Scientist: Which surface of human lysosomal thioesterase PPT2 does this antibody Fv cover?

The target is: SYKPVIVVHGLFDSSYSFRHLLEYINETHPGTVVTVLDLFDGRESLRPLWEQVQGFREAVVPIMAKAPQGVHLICYSQGGLVCRALLSVMDDHNVDSFISLSSPQMGQYGDTDYLKWLFPTSMRSNLYRICYSPWGQEFSICNYWHDPHHDDLYLNASSFLALINGERDHPNATVWRKNFLRVGHLVLIGGPDDGVITPWQSSFFGFYDANETVLEMEEQLVYLRDSFGLKTLLARGAIVRCPMAGISHTAWHSNRTLYETCIEPWLS

The starting antibody is: VH: QVQLVQSGAEVKKPGSSVKVSCKASGGTFSDYAISWVRQAPGQGLEYLGYIIPIFGIAKYNEKFKGRVTITADKSTSTAYMELSSLRSEDTAVYYCARGLGFSDFWEGYFDYWGQGTMVTVSS VL: DVVMTQSPLSLPVTLGQPASISCRSSQSLVYRDGNTYLYWFQQRPGQSPRRLIYKVSNRDSGVPDRFSGSGSGTDFTLKISRVEAEDVGVYYCMQGTHWPYTFGQGTKLEIK

Backbone model:
């Protein structure tokens, strides 16, 4: 039989968004136990990401305990950051496939519809003034805001992303790397027509340099220094990159071709 | 122009609860945190907590050990502060104040205050 | 909690003379972003507090230029260059760097 699947949603999201994904899994992998976690729904998804990681950790422990053969994670958008931190803090996780579905893994630097909803008069060039303040870091979006023109603020003030990437010192960094490396496969999904994740290559651990030129994963310092295990995973053949054009941010979990190409092969 | 108008004075017995309202007008309610601060007679100011109405997120001073609850109703542009298990030491003027702003990114930190609500706790 | 200590607690001043109020914090108020979240408020008799100064030295719109703020780290000062009758009241410093946010004890300014 198939390993259980745990689904973690994104910003302003809920478990209902994944109804089509559930249908696809049922069609191709009948009998698979799929749990879409309904924690931190809607506005609760704005709580600090470390709070979300703690809550999701508590929810996944019993699921993993019932499945000693392992589980799979499908983590969408902001949820992919929650899941990556989860895999770092759990020394006893049994995740085989970690499927990152258009997640801002290296951060976000873009004017998006929810950015306009939250900060209606703001431009991305100005958000560093808010996001790197003490109260800005109380909001999940600011936990992974990554302004390439104020990298010193990012490195010093980020309470989440700079820590889980090993870009700022933390006493648990070595243990977090060891834990993350327990994953069987890291499946990276995203594409140029996403419209929200900026740069879209953040879903593949790429990001802007100071000139807003995208450096790919293998050009990033966190990869080169192997800060949390990306270089090790790539060397093992454990990283799968599955880019797909023509999919908007809200359509990743409801596109059958995307599912069949990028997700289905990893749900053993 | 922004105005914060609070509910009227209250006299309460020890052990009961009080709920003070703070209605905002003349500006955008959900764009700013609404903070609650109190001032015991002849004393200084003490911070209770805040709510961010657009997010529905509240944060509390640990000193009150779960006795304070701060909520907001966006449809009426009103924030509420409820303090339970009242003690005589809770006798104070309770103020709401506009906190951090999101829409102008500039400096809405406590720039407008309500008129205050006297809460007297006596047997 | 960060303790904010004001000095003096009572400040009698002759009209037209300068006044200076000190505020000291038990910890640095410089946040990791390089900003210092130190504020000054005025409370006139029978009124709600009013913000005068934000982030150490920035005067609010509508606050007279006789008010100025300065300082760094843990030591801060509010100055009034020429005290006027309308300046009577209690002045508070407040820090917004460390949760929970805390106020100084207040300085009562009086005309002698």
């Amino acid at each position: 039989s198939y390993k259980p699947v745990i689904v973690v949603h994104g910003l302003f999201d809920s478990s209902y968004s994944f109804r089509h994904l559930l249908e696809y899994i049922n069609e191709t992998h009948p009998g698979t136990v799929v749990t879409v976690l309904d924690l931190f729904d809607g506005r609760e998804s704005l709580r600090p990401l470390w709070e979300q990681v703690q809550g999701f950790r508590e929810a996944v422990v019993p699921i993993m305990a019932k499945a000693p053969q392992g589980v799979h994670l499908i983590c969408y958008s902001q949820g992919g950051l929650v899941c990556r931190a989860l895999l770092s803090v759990m020394d006893d996780h049994n995740v085989d496939s970690f499927i990152s579905l258009s997640s801002p893994q290296m951060g976000q630097y873009g004017d998006t519809d929810y950015l306009k909803w939250l900060f209606p008069t703001s431009m991305r060039s100005n958000l560093y003034r808010i996001c790197y303040s003490p109260w800005g870091q109380e909001f999940s979006i600011c936990n992974y805001w990554h302004d390439p023109h104020h990298d010193d603020l990012y490195l010093n003030a980020s309470s989440f992303l700079a820590l889980i990437n090993g870009e700022r010192d933390h006493p648990n960094a070595t243990v977090w790397r060891k834990n993350f490396l327990r994953v069987g496969h890291l499946v990276l999904i995203g594409g140029p027509d996403d419209g929200v994740i900026t740069p879209w290559q953040s879903s593949f651990f790429g990001f802007y340099d100071a000139n807003e030129t995208v450096l790919e994963m293998e050009e990033q310092l966190v990869y080169l220094r192997d800060s949390f295990g990306l270089k090790t995973l790539l060397a093992r053949g454990a990283i799968v990159r599955c880019p797909m054009a023509g999919i908007s941010h809200t359509a990743w979990h409801s596109n059958r071709t995307l599912y069949e190409t990028c997700i289905e092969p990893w749900l053993s | 122009q922004v105005q914060l108008v609070q509910s009227g004075a209250e006299v309460k017995k020890p052990g009961s609860s009080v709920k003070v309202s703070c209605k905002a007008s003349g500006g955008t309610f959900s764009d700013y945190a609404i903070s609650w601060v109190r001032q015991a007679p002849g004393q200084g100011l003490e911070y209770l907590g805040y709510i961010i109405p657009i997010f529905g997120i509240a944060k509390y001073n640990e000193k009150f050990k779960g006795r304070v609850t701060i909520t907001a109703d966006k449809s009426t542009s009103t924030a509420y502060m409820e303090l339970s298990s009242l003690r005589s030491e809770d006798t104070a003027v309770y103020y709401c104040a506009r906190g951090l702003g999101f829409s102008d990114f500039w400096e809405g930190y406590f720039d407008y205050w309500g008129q205050g609500t006297m809460v007297t706790v006596s047997s | 909690d960060v303790v904010m200590t004001q000095s003096p607690l009572s400040l009698p001043v002759t009209l037209g003379q300068p006044a200076s109020i000190s505020c000291r914090s038990s910890q640095s108020l410089v946040y990791r972003d390089g900003n210092t979240y130190l504020y000054w408020f005025q409370q006139r008799p029978g009124q709600s507090p009013r913000r005068l100064i934000y982030k150490v030295s920035n005067r609010d719109s509508g606050v007279p230029d006789r008010f100025s703020g300065s300082g760094s780290g843990t030591d801060f000062t509010l100055k009034i260059s020429r005290v006027e009758a309308e300046d009577v009241g209690v002045y508070y410093c407040m820090q917004g760097t460390h949760w929970p946010y805390t106020f100084g004890q207040g300085t009562k300014l009086e005309i002698k």

Colleague: It covers a hydrophobic patch around Pro134, Trp135 and Phe139, bordered by charged residues such as Arg43 and Glu138. Antibody residues carry H: or L: and are numbered sequentially along each chain; unprefixed residues are PPT2's. All structures here are computed, and binding effects are predicted from them rather than measured. Each variant builds on the best design so far, the template.

Scientist: What happens with H:Ile54Leu, H:Lys59Asn, H:Phe105Ile and L:Tyr101Val?

Colleague: H:Ile54's backbone hydrogen-bonds to Arg43, H:Lys59 pairs with Glu138, and H:Phe105 and L:Tyr101 graze Ile130 and Trp135, respectively. Predicted affinity is far lower. No reliable pose emerges, so losing the salt bridge is only a possible cause.

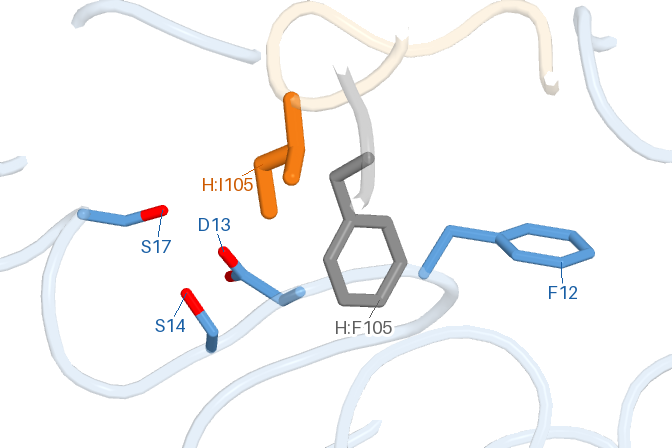
H:Phe105Ile near Phe12, Asp13 and Ser14, with the old binder overlaid on the new pose (old side chain gray, new orange, target blue). Here and below, any dashes link polar atoms that lie close in one sampled model; the text follows the consensus of the predictions, so the two can differ.

Scientist: And H:Ile52Met with H:Phe102Trp?

Colleague: H:Ile52 rests on Phe139, and H:Phe102 on Phe119 and Trp135. The pair is predicted to be neutral. The pose shifts, with both new residues on Trp135 and the tryptophan also reaching Arg129 and Ile130, while H:Phe55 leaves Leu46. Gains and losses may cancel.

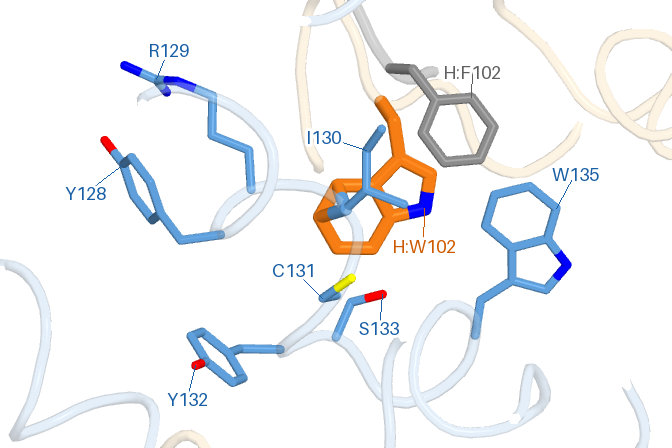
H:Phe102Trp beside Arg129, Ile130 and Trp135.

Scientist: What about H:Leu100Pro, H:Phe105Tyr, H:Glu107Ser and L:Trp99Arg?

Colleague: H:Leu100 lies against Trp135, H:Phe105 grazes Ile130, and the others lack steady contacts. The modelled interaction gets much stronger, making this the template. The proline keeps Trp135, the tyrosine meets Arg129, and L:Arg99 forms a salt bridge with Glu138. That charge pairing is a plausible contributor, though no edit is isolated.

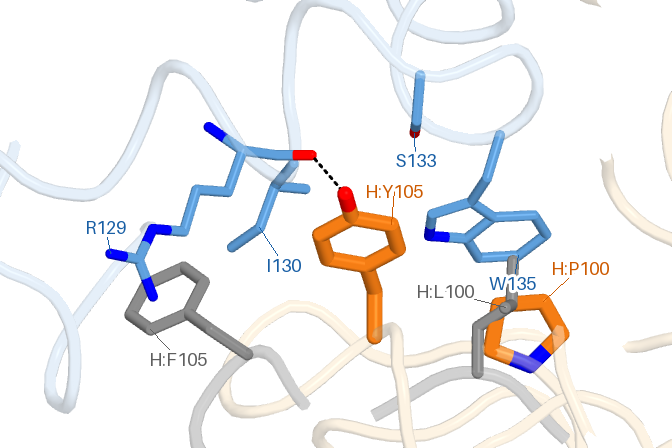
H:Phe105Tyr and H:Leu100Pro with Arg129, Ile130 and Trp135.

Scientist: What does H:Gly101Ile do?

Colleague: This CDR-H3 glycine just brushes Ile130 and Trp135. The edit is predicted to diminish binding greatly. Isoleucine contacts both, but the pose shifts, separating H:Ile52 from Trp135, H:Phe55 from Leu46 and H:Tyr50 from Glu138. There is probably no room for a branched side chain.

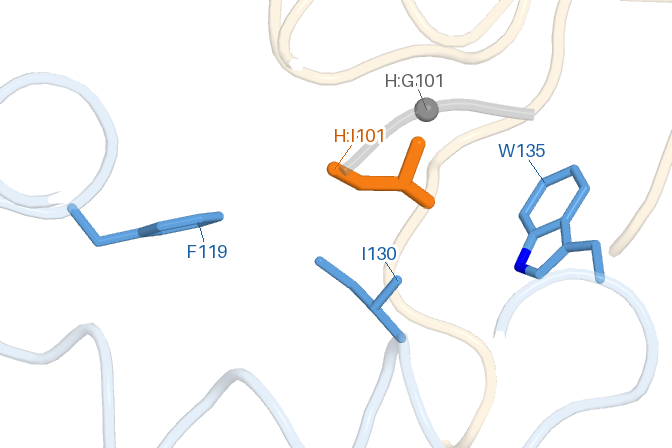
H:Gly101Ile among Phe119, Ile130 and Trp135.

Scientist: And L:Asp33Asn with L:Gly34Ala, in CDR-L1?

Colleague: The aspartate skims Tyr132 and its surroundings; the glycine has no steady partner. This variant ranks lower. The asparagine hydrogen-bonds to Tyr132's backbone, but the alanine adds no contact and L:Arg32 loses its packing against Ala157. The loop may prefer glycine's flexibility.

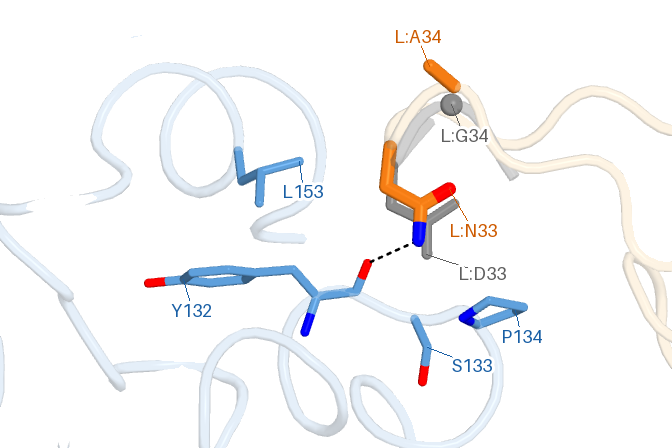
L:Asp33Asn and L:Gly34Ala near Tyr132, Pro134 and Leu153.

Scientist: Suppose L:Asp33Asn comes with H:Ser107Glu?

Colleague: The aspartate again starts with only glancing contacts, and H:Ser107 has no steady ones. This pair is predicted to be beneficial and becomes the template. The asparagine bonds to Tyr132's backbone, and H:Trp106 settles against Arg129 and Ile130 as H:Tyr105 leaves Arg129. The restored glutamate has no lasting contact, so any contribution is presumably indirect.

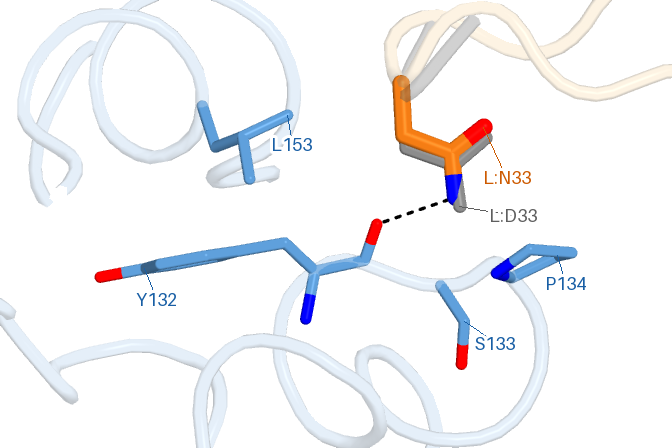
L:Asp33Asn beside Tyr132, Ser133 and Pro134.

Scientist: How do H:Ile54Met, H:Ile57Phe and L:Asn33Asp fare?

Colleague: H:Ile54 grazes Trp117, H:Ile57 sits on Leu46, and L:Asn33 holds Tyr132. Predicted affinity is slightly lower. Methionine reaches Trp117 and Leu118, and phenylalanine meets Arg47 and Phe139, perhaps too little to repay the lost Leu46 contact and Tyr132 bond.

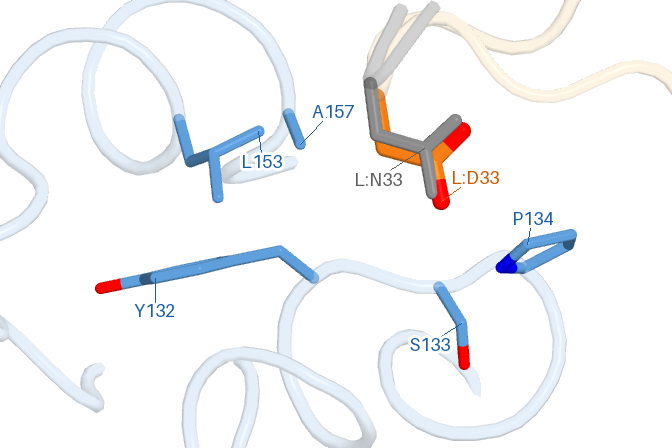
L:Asn33Asp near Tyr132, Leu153 and Ala157.

Scientist: And H:Tyr50Trp with H:Ile54Met, both in CDR-H2?

Colleague: The tyrosine leans on Trp135, while the isoleucine brushes Trp117. The variant ranks about level with the template. The larger ring spans Trp135 and Phe139, and methionine finds Pro120, but H:Phe55 loses Leu118 and H:Trp106 loses Ile130, suggesting an even trade.

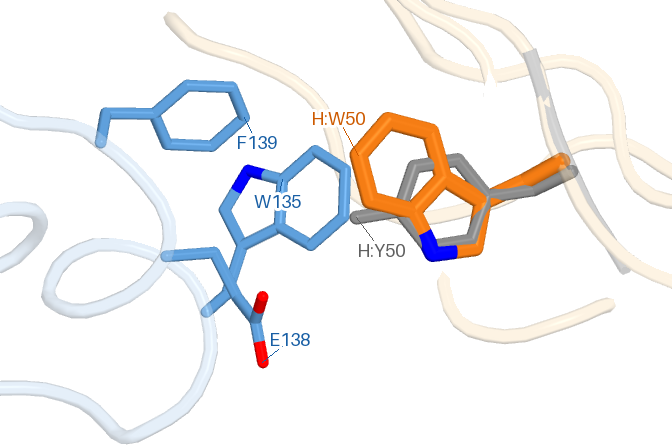
H:Tyr50Trp with Trp135, Glu138 and Phe139.

Scientist: What about H:Asp31Tyr alone?

Colleague: This CDR-H1 aspartate has no steady target contact. The edit is predicted to be neutral. Tyrosine lies against Pro120, and hydrogen bonds appear elsewhere; the contacts don't explain the lack of gain.

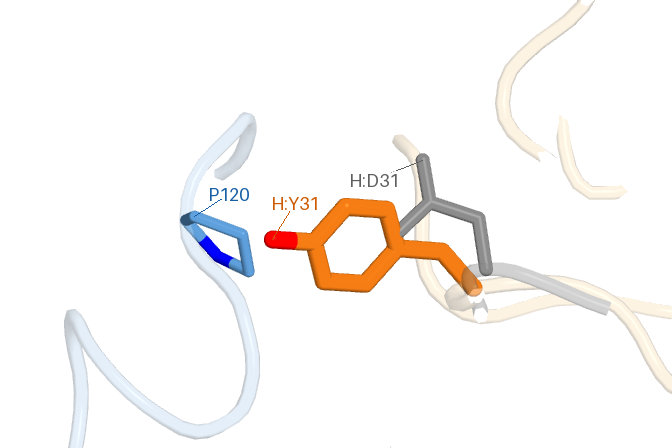
H:Asp31Tyr beside Pro120.

Scientist: And H:Ile54Met, H:Ser103Pro and L:Asn33Asp?

Colleague: H:Ile54 skims Trp117, H:Ser103 contacts Thr121, and L:Asn33 bonds to Tyr132. The set is predicted to be deleterious. Methionine gains Leu118, but the Thr121 contact and Tyr132 bond go, while H:Tyr50 leaves Trp135 and H:Phe102 leaves Phe139. Proline may distort CDR-H3, though its effect isn't separable.

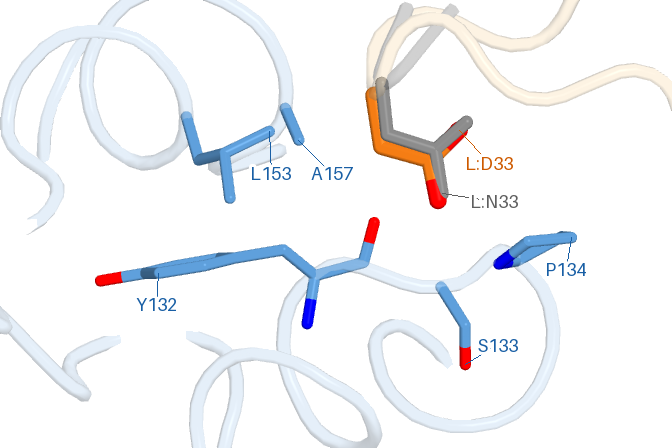
L:Asn33Asp with Tyr132, Ser133 and Pro134.

Scientist: What comes of H:Asp31Tyr, H:Lys59Arg and L:Gly96Ala?

Colleague: H:Asp31 lacks a partner, H:Lys59 now only grazes Pro48, Glu51 and Glu138, and L:Gly96 brushes Pro134. These edits are predicted to boost binding, and all enter the template. Arginine pairs with Glu51 and bonds to Glu138's backbone, despite the nearby positive Arg47. Tyrosine bonds to Trp117's backbone and meets Leu118 and Pro120; alanine still only brushes Pro134. Since the tyrosine alone is neutral, arginine's longer reach is a likely contributor, though the edits may cooperate.

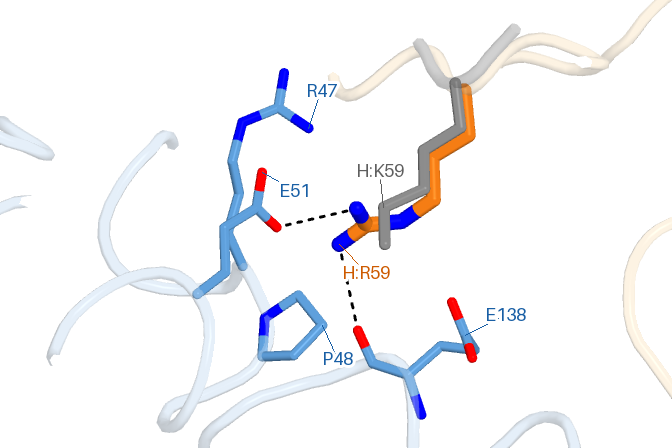
H:Lys59Arg among Arg47, Pro48, Glu51 and Glu138.

Scientist: And L:Tyr31Thr with L:Tyr101Val?

Colleague: L:Tyr31 covers Ser133 and Pro134, and L:Tyr101 lightly touches Trp135. The modelled interaction gets weaker. Threonine keeps only Pro134, valine has no steady contact, and L:Asn33 loses its Tyr132 bond. The smaller side chains probably cover this surface less well.

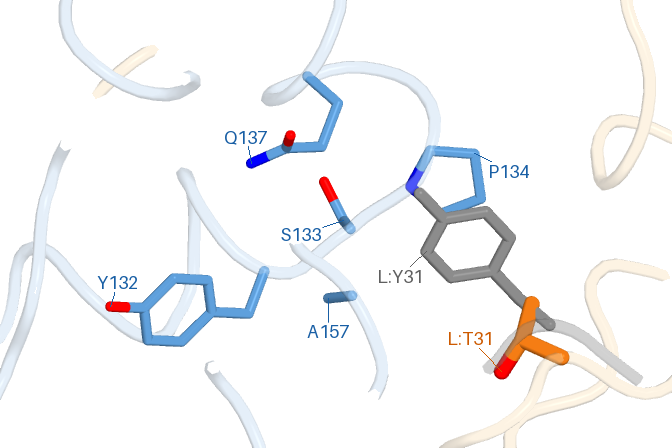
L:Tyr31Thr near Tyr132, Ser133 and Pro134.

Scientist: How about H:Tyr50Trp, H:Ser103Thr and L:Gly34Ala?

Colleague: H:Tyr50 contacts Trp135, H:Ser103 skims Phe119 and Thr121, and L:Gly34 has no partner. Predicted affinity is essentially unchanged. Tryptophan adds Glu138 and Phe139, threonine meets Pro120 and Thr121, and alanine adds no contact. H:Ile54's loss of Arg43 and Trp117 may offset the gains.

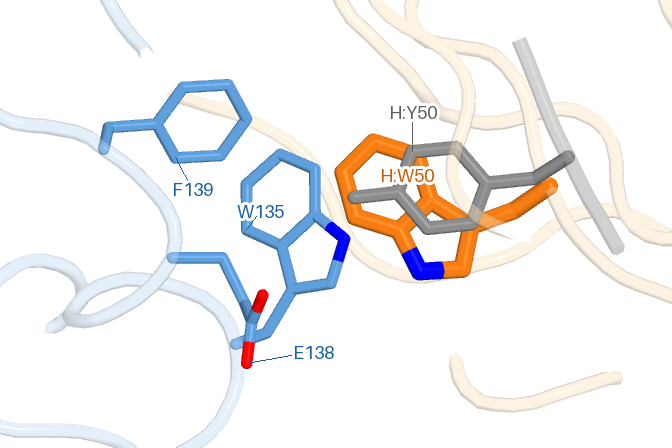
H:Tyr50Trp beside Trp135, Glu138 and Phe139.

Scientist: And H:Ile54Met with H:Ser103Thr?

Colleague: H:Ile54 touches Trp117 and bonds through its backbone to Arg43; H:Ser103 grazes Phe119 and Thr121. The pair is predicted to be neutral. Methionine keeps Trp117, H:Phe55 takes over the Arg43 bond, and threonine hardly reaches Thr121, so the interface seems roughly equivalent.

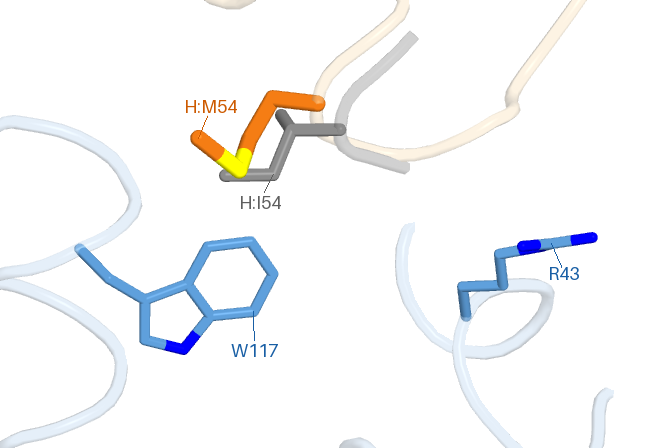
H:Ile54Met with Arg43 and Trp117.

Scientist: What about H:Tyr50Trp, H:Ser103Thr and L:Asn33Asp?

Colleague: The tyrosine rests on Trp135, the serine skims Phe119 and Thr121, and the asparagine holds Tyr132. This variant ranks slightly higher and becomes the template. H:Trp50 spans Trp135 and Phe139, H:Trp106 gains Ser133 and Trp135, and H:Asp104's backbone bonds to Thr121. The threonine and L:Asp33 touch only lightly. Added aromatic packing may outweigh the lost Tyr132 bond.

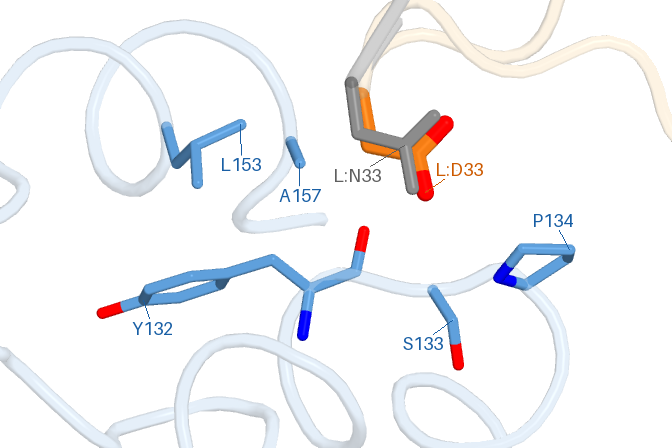
L:Asn33Asp beside Tyr132, Pro134 and Ala157.

Scientist: And H:Ile54Met with H:Arg59Lys?

Colleague: H:Ile54's backbone bonds to Arg43, and H:Arg59 bridges Glu51 and Glu138. The modelled interaction gets slightly weaker. Methionine keeps the bond and adds Trp117, but lysine pairs only with Glu138. Losing Glu51 is a plausible cause.

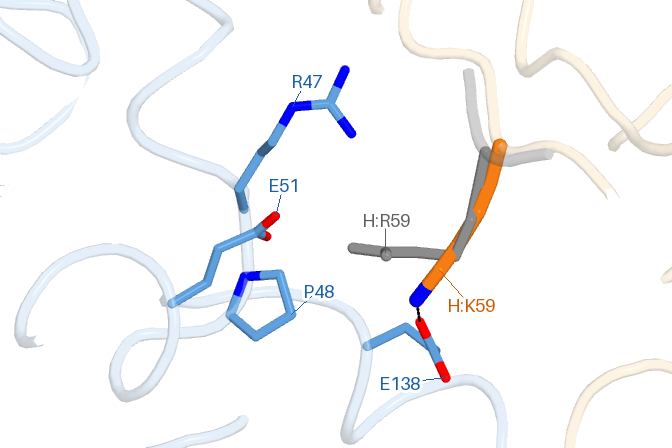
H:Arg59Lys among Arg47, Glu51 and Glu138.

Scientist: Which design ranks highest overall?

Colleague: The current template, with predicted affinity far above the start. It carries H:Asp31Tyr, H:Tyr50Trp, H:Lys59Arg, H:Leu100Pro, H:Ser103Thr, H:Phe105Tyr, L:Gly96Ala and L:Trp99Arg.

Its sequence is: VH: QVQLVQSGAEVKKPGSSVKVSCKASGGTFSYYAISWVRQAPGQGLEYLGWIIPIFGIARYNEKFKGRVTITADKSTSTAYMELSSLRSEDTAVYYCARGPGFTDYWEGYFDYWGQGTMVTVSS VL: DVVMTQSPLSLPVTLGQPASISCRSSQSLVYRDGNTYLYWFQQRPGQSPRRLIYKVSNRDSGVPDRFSGSGSGTDFTLKISRVEAEDVGVYYCMQATHRPYTFGQGTKLEIK

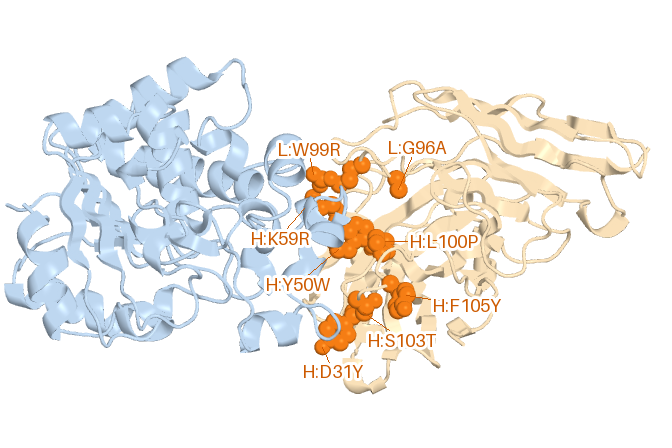
The final complex, with PPT2 pale blue, the antibody pale orange and side chains that differ from the start as orange spheres.

Scientist: So what does this target want from a binder?

Colleague: The predictions favor aromatic and hydrophobic cover over Trp135 and Phe139, supplied by H:Trp50, H:Ile52 and H:Phe102, with H:Pro100 and H:Trp106 also on Trp135. H:Phe55 extends that cover to Leu46 and Leu118, while L:Tyr31 and L:Tyr37 lie against Pro134. For the acidic Glu51 and Glu138, they favor H:Arg59 and L:Arg99, although both arrive alongside other edits.

They also favor keeping H:Gly101 small, the clearest lesson from a single edit. More tentatively, they argue against proline in place of H:Ser103 and against shrinking L:Tyr31 and L:Tyr101 together. Either L:Asp33 or L:Asn33 can serve, depending on context, and no variant with H:Ile54Met raises predicted affinity, so extra contacts at the edge are not enough.